Mutational analysis of a nanobody against a Chloroflexota growth inhibitor

The site on this growth inhibitor, from an unclassified Chloroflexota bacterium, mixes hydrophobic side chains on strands with charged residues and polar loops. A binder must cover the nonpolar surface while accommodating the charges and backbone groups around it. Here the binder is a 126-residue nanobody. All structures and outcomes below are predicted by computation, not measured at the bench.

Target sequence: MIGFNRGDVILINFVFSDESGIKLRPAIVVSSDDYHQGRNESVILAVTSRIDRLLIGDHVMADWKEAGLLYPSVATGIIRTINQDMIDRKLGTISSADMRAIDSNLHIMLNLS

Starting nanobody: QVQLVESGGGLVQAGDSLRLSCAASGRTSDIAVMAWFRQAPGKEREFVAAITWRNGRTYYADSVRGRFTISKDNAKNTVNLRMNSLKSEDTAIYYCAAVTASNYGVDVSSNGGLYWGQGTQVTVSS

Predicted starting complex, target first:
């Protein structure tokens, strides 16, 4: 098993039971390294290239290219728990500035101090 | 920059088995998913099976689940489809498809892969 860390930008293989079956999607690992000890799950934020409808919890990434993404991208407020077996590969690492913005958004959207 | 070549199609009788192969060449390290689709004359192309290249997770259309098996051989850069208990409704051109990590914006599920083989005919006579 390849270890993944908080701030990793990853590519996820979603295999769905609809007639079309398979989607590849980028995501950002937001679960801590301590969280990953003793389990096979990671908590991620979904990433999209749709920048025309921003909602609470969304962050337009400043450094998307340096993070290994192909398009201008939004780190969305859509949180998911995934099995690490769904991860195809690491694309890169989020910048410190983008991660700080995401941390702020997580506090807001989850109503944390 | 991935080329896909299917082989193994043919004429068989209902209840027979057949094995299709798809050989990938080019930038094969970039492959994320390999899949099989099929198209009967006058019908829309439909999903058959898929395998994730690194993790080996498989998914099947309901119509073939339990009868077909997708597998991969990373050393040979091939994906195989073993088709058991063939029925006349399995008659189609079978296409291999691939999606690479560098083109993750493409929705394989809706539009197939970015790269396609030329197809191999499977005909099941009753």
């Amino acid at each position: 098993m390849i270890g993944f860390n908080r701030g990793d930008v990853i590519l996820i293989n979603f295999v769905f039971s609809d007639e079309s079956g398979i989607k590849l999607r980028p995501a950002i690992v937001v679960s801590s390294d301590d969280y990953h000890q003793g389990r096979n799950e990671s908590v991620i934020l979904a990433v999209t290239s749709r920048i025309d409808r921003l909602l609470i919890g969304d962050h337009v990434m400043a450094d998307w290219k340096e993070a290994g993404l192909l398009y201008p991208s939004v780190a969305t407020g859509i949180i998911r728990t995934i099995n690490q077996d769904m991860i195809d590969r690491k694309l890169g690492t989020i910048s410190s500035a983008d991660m700080r913005a995401i941390d702020s958004n997580l506090h807001i959207m989850l109503n944390l101090s | 920059q991935v080329q896909l070549v299917e082989s193994g199609g043919g004429l068989v009788q209902a209840g027979d088995s057949l094995r299709l192969s798809c050989a990938a060449s080019g930038r094969t390290s970039d492959i994320a998913v390999m899949a099989w689709f099929r198209q009967a004359p006058g019908k829309e192309r439909e999903f058959v099976a898929a395998i994730t290249w690194r993790n080996g997770r498989t998914y099947y259309a309901d119509s073939v689940r339990g009868r077909f098996t997708i597998s991969k051989d990373n050393a040979k850069n091939t994906v195989n489809l073993r088709m058991n208990s063939l029925k006349s409704e399995d008659t189609a051109i079978y296409y291999c498809a691939a999606v690479t990590a560098s083109n993750y914006g493409v929705d394989v599920s809706s539009n197939g892969g970015l790269y396609w083989g030329q197809g191999t005919q499977v005909t099941v006579s009753s």

Numbering is sequential along each chain and follows no antibody scheme. All mutations are in the nanobody, and each step is compared with the template, the best design up to that point.

1. With p.Ser102Asp/p.Val106Glu in CDR3, the modelled interaction gets stronger. Asp102 only grazes target Leu70, as the serine does. Val106 has no stable contact, whereas Glu106 rests against target Tyr71 and hydrogen-bonds through its backbone to target Arg25 and Ser49. Nanobody Ala32, Val33 and Phe47 also gain packing. A better-seated loop is a plausible cause, although neither mutation is tested alone. Both enter the template.

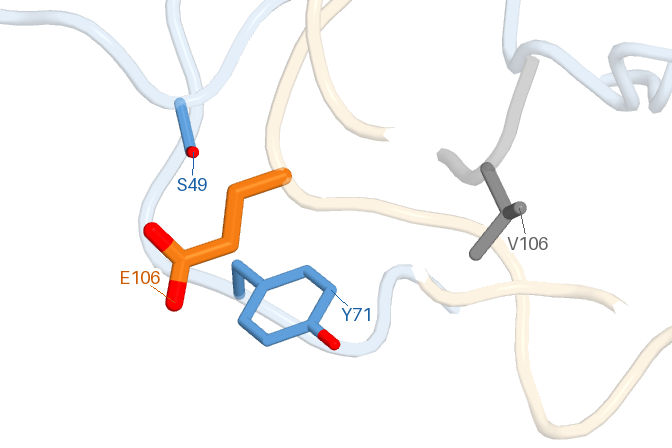
The p.Val106Glu site near target Ser49 and Tyr71, with the old binder laid onto the new pose (in close-ups, old side chain gray, new orange, target residues blue). The close-ups each come from a single predicted structure, whose polar contacts are dashed; only those that persist from model to model count as bonds in the text.

2. The pair p.Arg57Glu/p.Leu114Ile ranks far worse. In the template, CDR2 Arg57 lightly touches target Asn83, Asp85 and Met86, and CDR3 Leu114 brushes target Ile22. Neither replacement keeps a stable contact, and the nanobody adopts a different pose. Reversing a charge near Asp85 may introduce repulsion, but the two effects cannot be separated.

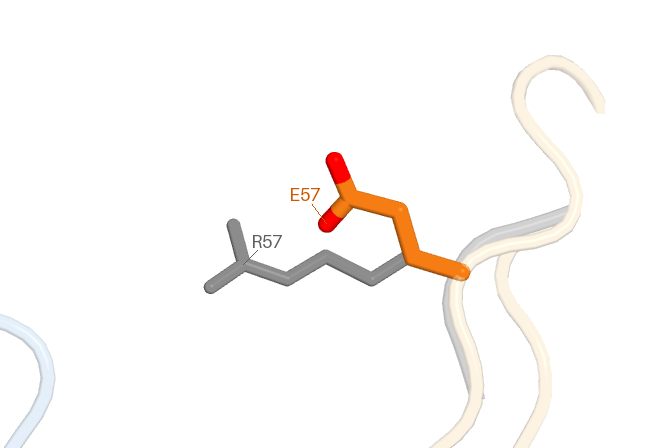
The p.Arg57Glu site, with the old binder laid onto the new pose and no target residue close enough to draw.

3. In CDR1, p.Ala32Leu is computed to be highly unfavorable. The alanine methyl group sits against target Leu24 and Asp88, while the leucine variant cannot be placed on the target with confidence. Leucine is chemically compatible with Leu24, so lack of room is the likelier explanation.

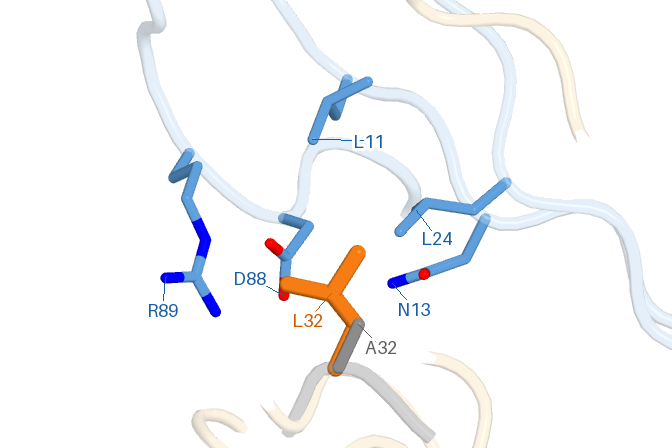
The p.Ala32Leu variant laid onto the earlier pose, among target Leu11, Asn13, Leu24, Asp88 and Arg89.

4. The CDR3 mutations p.Tyr104Phe/p.Asn111Leu are much inferior by the score. Tyr104 lies against target Leu11, Leu24, Pro26, Leu70 and Tyr71 and hydrogen-bonds to the Leu70 backbone, while Asn111 hydrogen-bonds to target Lys23. Both replacements remove the polar group responsible, and no reliable pose emerges. Either loss could contribute.

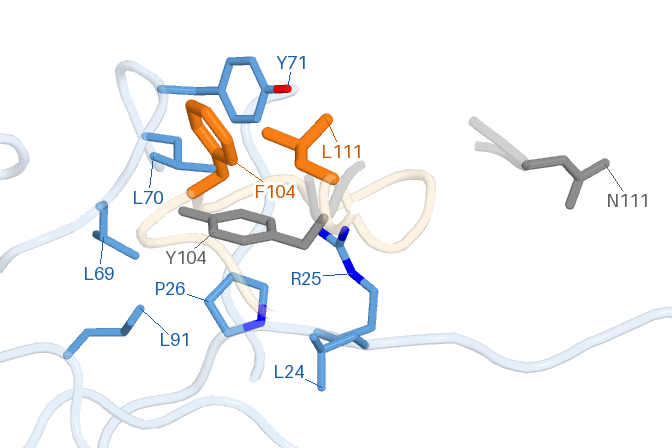
The p.Tyr104Phe/p.Asn111Leu variant laid onto the earlier pose, near target Leu24, Pro26, Leu70 and Tyr71.

5. After p.Asn103Gly, the modelled interaction gets much weaker. Asn103 in CDR3 has only marginal contact with target Leu70, and glycine has no stable contact. The larger losses lie elsewhere: the backbone hydrogen bond from Ser29 to target Arg89, the packing of Glu106 on target Tyr71, and the salt bridge from Asp107 to target Arg50. This suggests that Asn103 supports a loop shape that flexible glycine fails to hold.

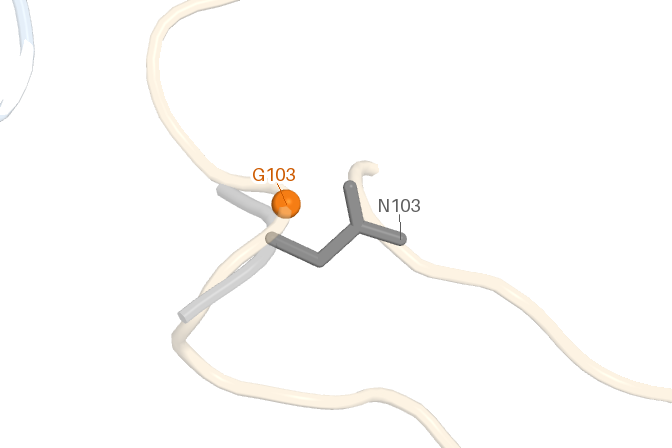
The p.Asn103Gly site, with no target residue close enough to draw.

6. The variant p.Asn55Asp/p.Tyr59Phe, in CDR2, ranks worse. Asn55 hydrogen-bonds to the backbone of target Asp85, but Asp55 holds no contact. The pose changes, and the ring at position 59 moves from target Val15 to target Ile51. Aspartate cannot donate a hydrogen bond to a carbonyl and may be repelled by Asp85, though the lost tyrosine hydroxyl could also matter.

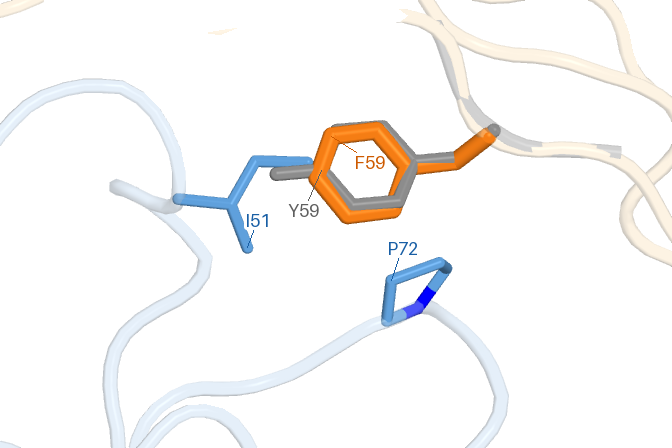
The p.Tyr59Phe site near target Ile51 and Pro72, with the old binder laid onto the new pose.

7. Combining p.Val99Leu/p.Glu106Leu in CDR3 leaves the ranking essentially unchanged. Leu99 keeps the valine's contacts with target Ile22 and Leu24 and also reaches Lys23, and nanobody Asn55 gains packing on target Asp85. Leu106, however, loses the glutamate's contacts with target Arg25, Ser49 and Tyr71. Gains and losses may cancel, or both may be small. The template keeps the mutations of step 1 only.

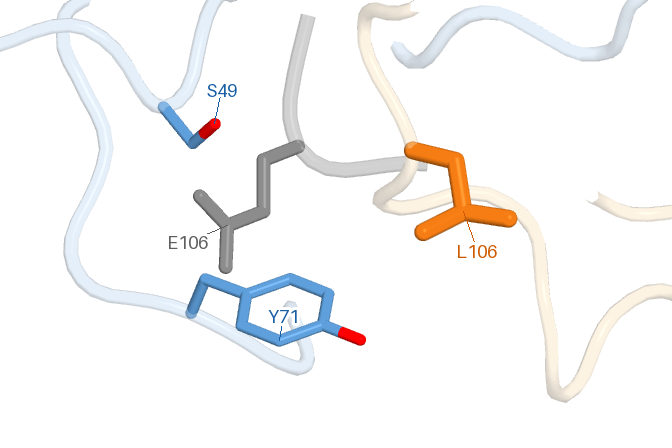
The p.Glu106Leu site beside target Ser49 and Tyr71.

8. The pair p.Asn55Arg/p.Val99Ala is superior by the score. Where Asn55 bonds to the backbone of target Asp85, Arg55 packs along that residue and hydrogen-bonds to the backbones of target Gln84 and Ile87. A long, positive donor should suit these carbonyls and the adjacent acid. Ala99 keeps target Leu24 but releases Ile22. Framework Phe37 meets target Gly21, and Asp107 exchanges its salt bridge with target Arg50 for a hydrogen bond to Thr48. The credit cannot be divided, and both mutations are carried forward.

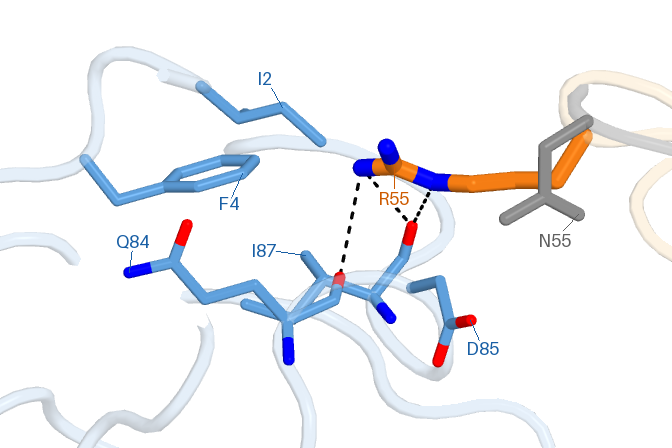
The p.Asn55Arg site with target Ile2, Phe4, Gln84, Asp85 and Ile87.

9. With p.Asn103Asp/p.Glu106Gly, the modelled interaction gets weaker. Asp103 remains peripheral, skimming target Leu70 and now Tyr71. Gly106 gives up the backbone hydrogen bonding to target Ser49 and the packing on Tyr71, leaving only faint contact, and Phe37 leaves target Gly21. Glycine may loosen CDR3, but the new charge at position 103 is not excluded as a cause.

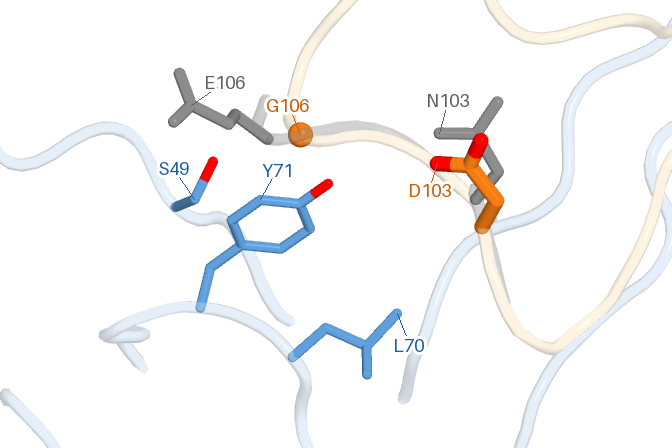
The p.Asn103Asp/p.Glu106Gly sites near target Ser49, Leu70 and Tyr71.

10. The mutations p.Asp30Tyr/p.Ala101Val rank far below the template. The backbone of CDR1 Asp30 hydrogen-bonds to target Arg89, which Tyr30 scarcely reaches. In CDR3, Val101 keeps the alanine's packing on Arg89 and adds target Leu11. The extra hydrophobic contact does not rescue the variant, perhaps because added bulk or the loss of a nearby negative charge disturbs the fit around Arg89.

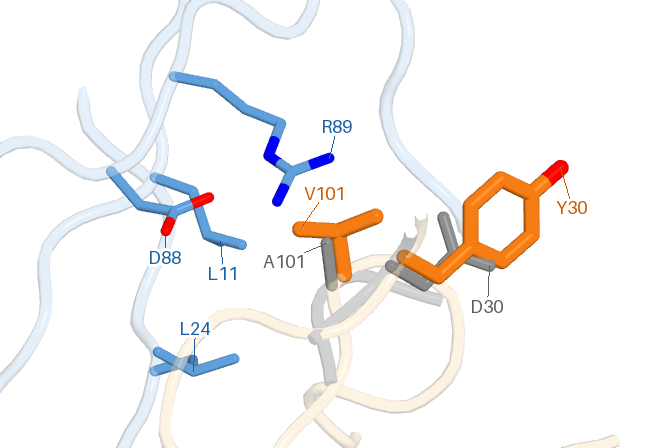
The p.Asp30Tyr/p.Ala101Val sites with target Leu11, Leu24, Asp88 and Arg89.

11. In CDR3, p.Tyr104Ala/p.Ser109Thr is computed to be unfavorable. Ala104 retains only target Leu11 from the tyrosine's broad footprint and cannot make its hydrogen bond to Leu70. Thr109 loses the serine's slight contact with target Lys23. Nanobody Arg54 gains packing on target Asp88, but the Gly105 backbone lets go of target Arg25. Removal of the ring is the more likely cause, given how much it covers.

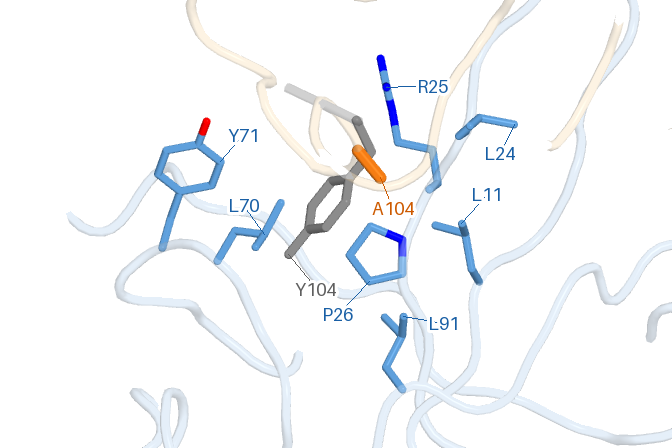
The p.Tyr104Ala site among target Leu11, Leu24, Pro26, Leu70 and Tyr71.

12. For p.Arg54Leu/p.Tyr104Ser, the modelled interaction is far weaker. Ser104, like alanine, touches only target Leu11; its hydroxyl is presumably too close to the main chain to replace the tyrosine's. In CDR2, Arg54 packs on target Arg89 despite their like charges, whereas Leu54 packs on target Asp88. Phe37 again loses target Gly21. Any relief of repulsion is outweighed, and the pairing leaves the value of Arg54 unresolved.

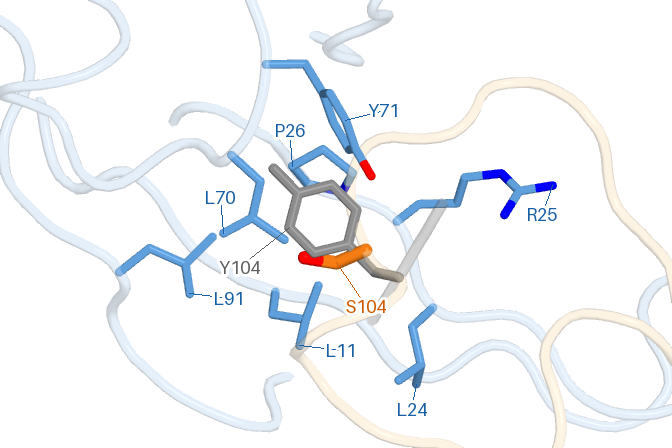
The p.Tyr104Ser site among target Leu11, Leu24, Pro26, Leu70 and Tyr71.

13. The single mutation p.Ala32His ranks much worse. The snug alanine contact with target Leu24 and Asp88 gives way to a complex with no dependable pose. Histidine and leucine differ in polarity yet give the same result at this CDR1 position, which points to size as the constraint.

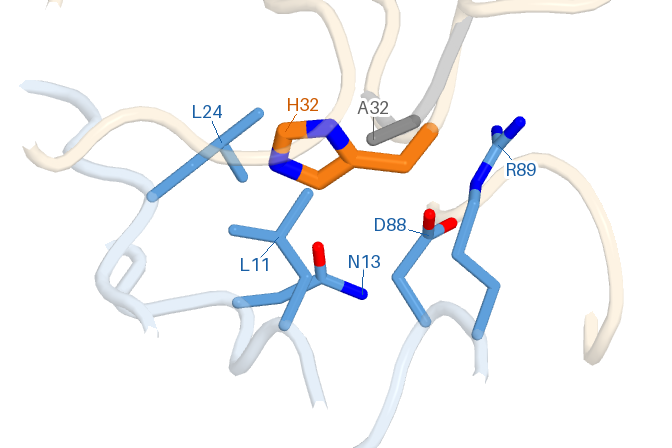
The p.Ala32His variant laid onto the earlier pose, among target Leu11, Asn13, Leu24, Asp88 and Arg89.

14. In CDR3, p.Asn111Asp is roughly neutral by the score. Asn111 in this template only brushes target Ser20, and Asp111 has no lasting contact. The Tyr104 backbone gains a hydrogen bond to target Tyr71, while Asp107 loses its bond to target Thr48. Position 111 appears peripheral here, and the mutation is not retained.

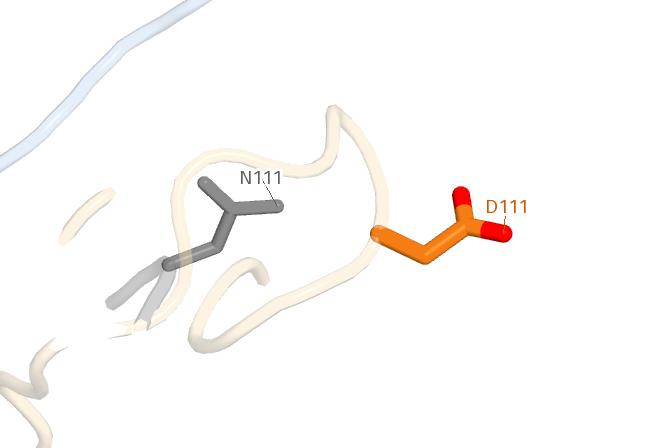
The p.Asn111Asp site, with the old binder laid onto the new pose and no target residue close enough to draw.

15. With p.Val33Ile in CDR1, the design ranks better. Isoleucine preserves the valine's packing on target Asn13 and Ile22 and extends to Leu24. Elsewhere, Ala50 meets target Val15, Arg54 meets target Asp88, and the Tyr104 backbone bonds to target Tyr71, while Phe37 loses target Ile22 and Asp107 loses target Thr48. The extra carbon probably fills space over the hydrophobic strands while keeping the same branched shape. Ile33 joins the template.

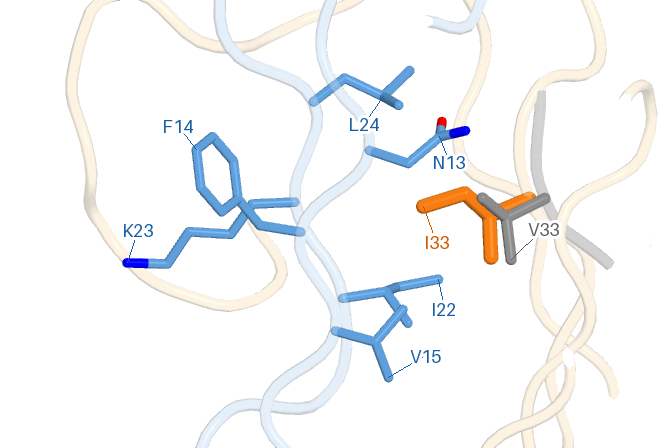
The p.Val33Ile site with target Asn13, Phe14, Val15, Ile22, Lys23 and Leu24.

16. The CDR3 mutation p.Leu114Tyr makes no clear difference to the modelled interaction. Leu114 packs on target Ile22, whereas Tyr114 hydrogen-bonds to that residue's backbone. Nanobody Ile33 gains target Lys23, Tyr59 gains target Ile22, and Arg65 forms a salt bridge with target Glu19. In exchange, Ala35 loses target Ile22 and Phe47 loses target Val15 and Ser17. The contacts seem to be redistributed without net benefit, and Leu114 stays.

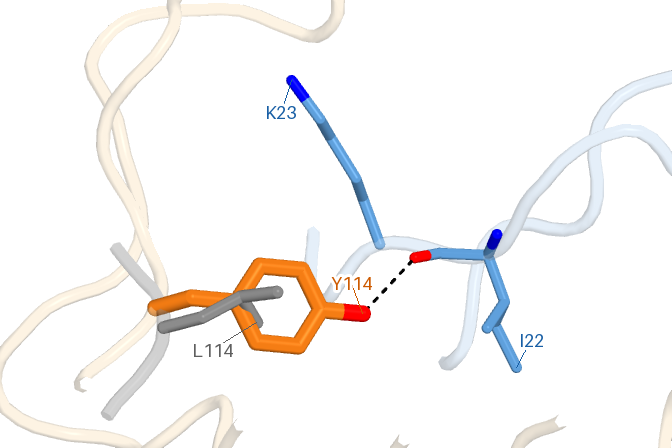
The p.Leu114Tyr site beside target Ile22 and Lys23.

The best design overall is the template from step 15, carrying p.Val33Ile/p.Asn55Arg/p.Val99Ala/p.Ser102Asp/p.Val106Glu. It ranks far better than the starting nanobody, and its interface is predicted with confidence.

Final nanobody: QVQLVESGGGLVQAGDSLRLSCAASGRTSDIAIMAWFRQAPGKEREFVAAITWRRGRTYYADSVRGRFTISKDNAKNTVNLRMNSLKSEDTAIYYCAAATADNYGEDVSSNGGLYWGQGTQVTVSS

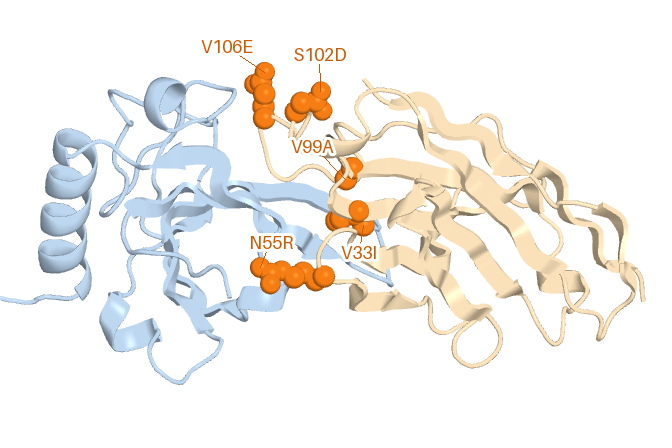
The whole final complex, with the target pale blue, the nanobody pale orange and the side chains that differ from the start as orange spheres.

The predictions favor closely fitted hydrophobic cover of the target's strands, bordered by hydrogen bonds that involve the backbone. Nanobody position 32 needs a small side chain against target Leu24 and Asp88, while position 33 prefers isoleucine to valine over target Asn13, Ile22 and Leu24. Tyrosine at 104 spans the patch formed by target Leu11, Leu24, Pro26, Leu70 and Tyr71. Every variant replacing it ranks worse, although each carries a second mutation.

At the edges, the favored design places a long, positive donor at 55 against target Gln84, Asp85 and Ile87, together with alanine at 99. The backbone of nanobody residues 29 to 31 holds target Arg89, and that of residues 105 to 108 holds target Lys23, Arg25 and Ser49, with Glu106 on target Tyr71 and Asp107 paired with target Arg50. The clearest things to avoid are bulk at 32 and glycine at 103. Paired mutations also argue, less directly, against acidic residues at 55 or 57 near target Asp85, glycine at 106, and larger side chains at 30 and 101 around target Arg89.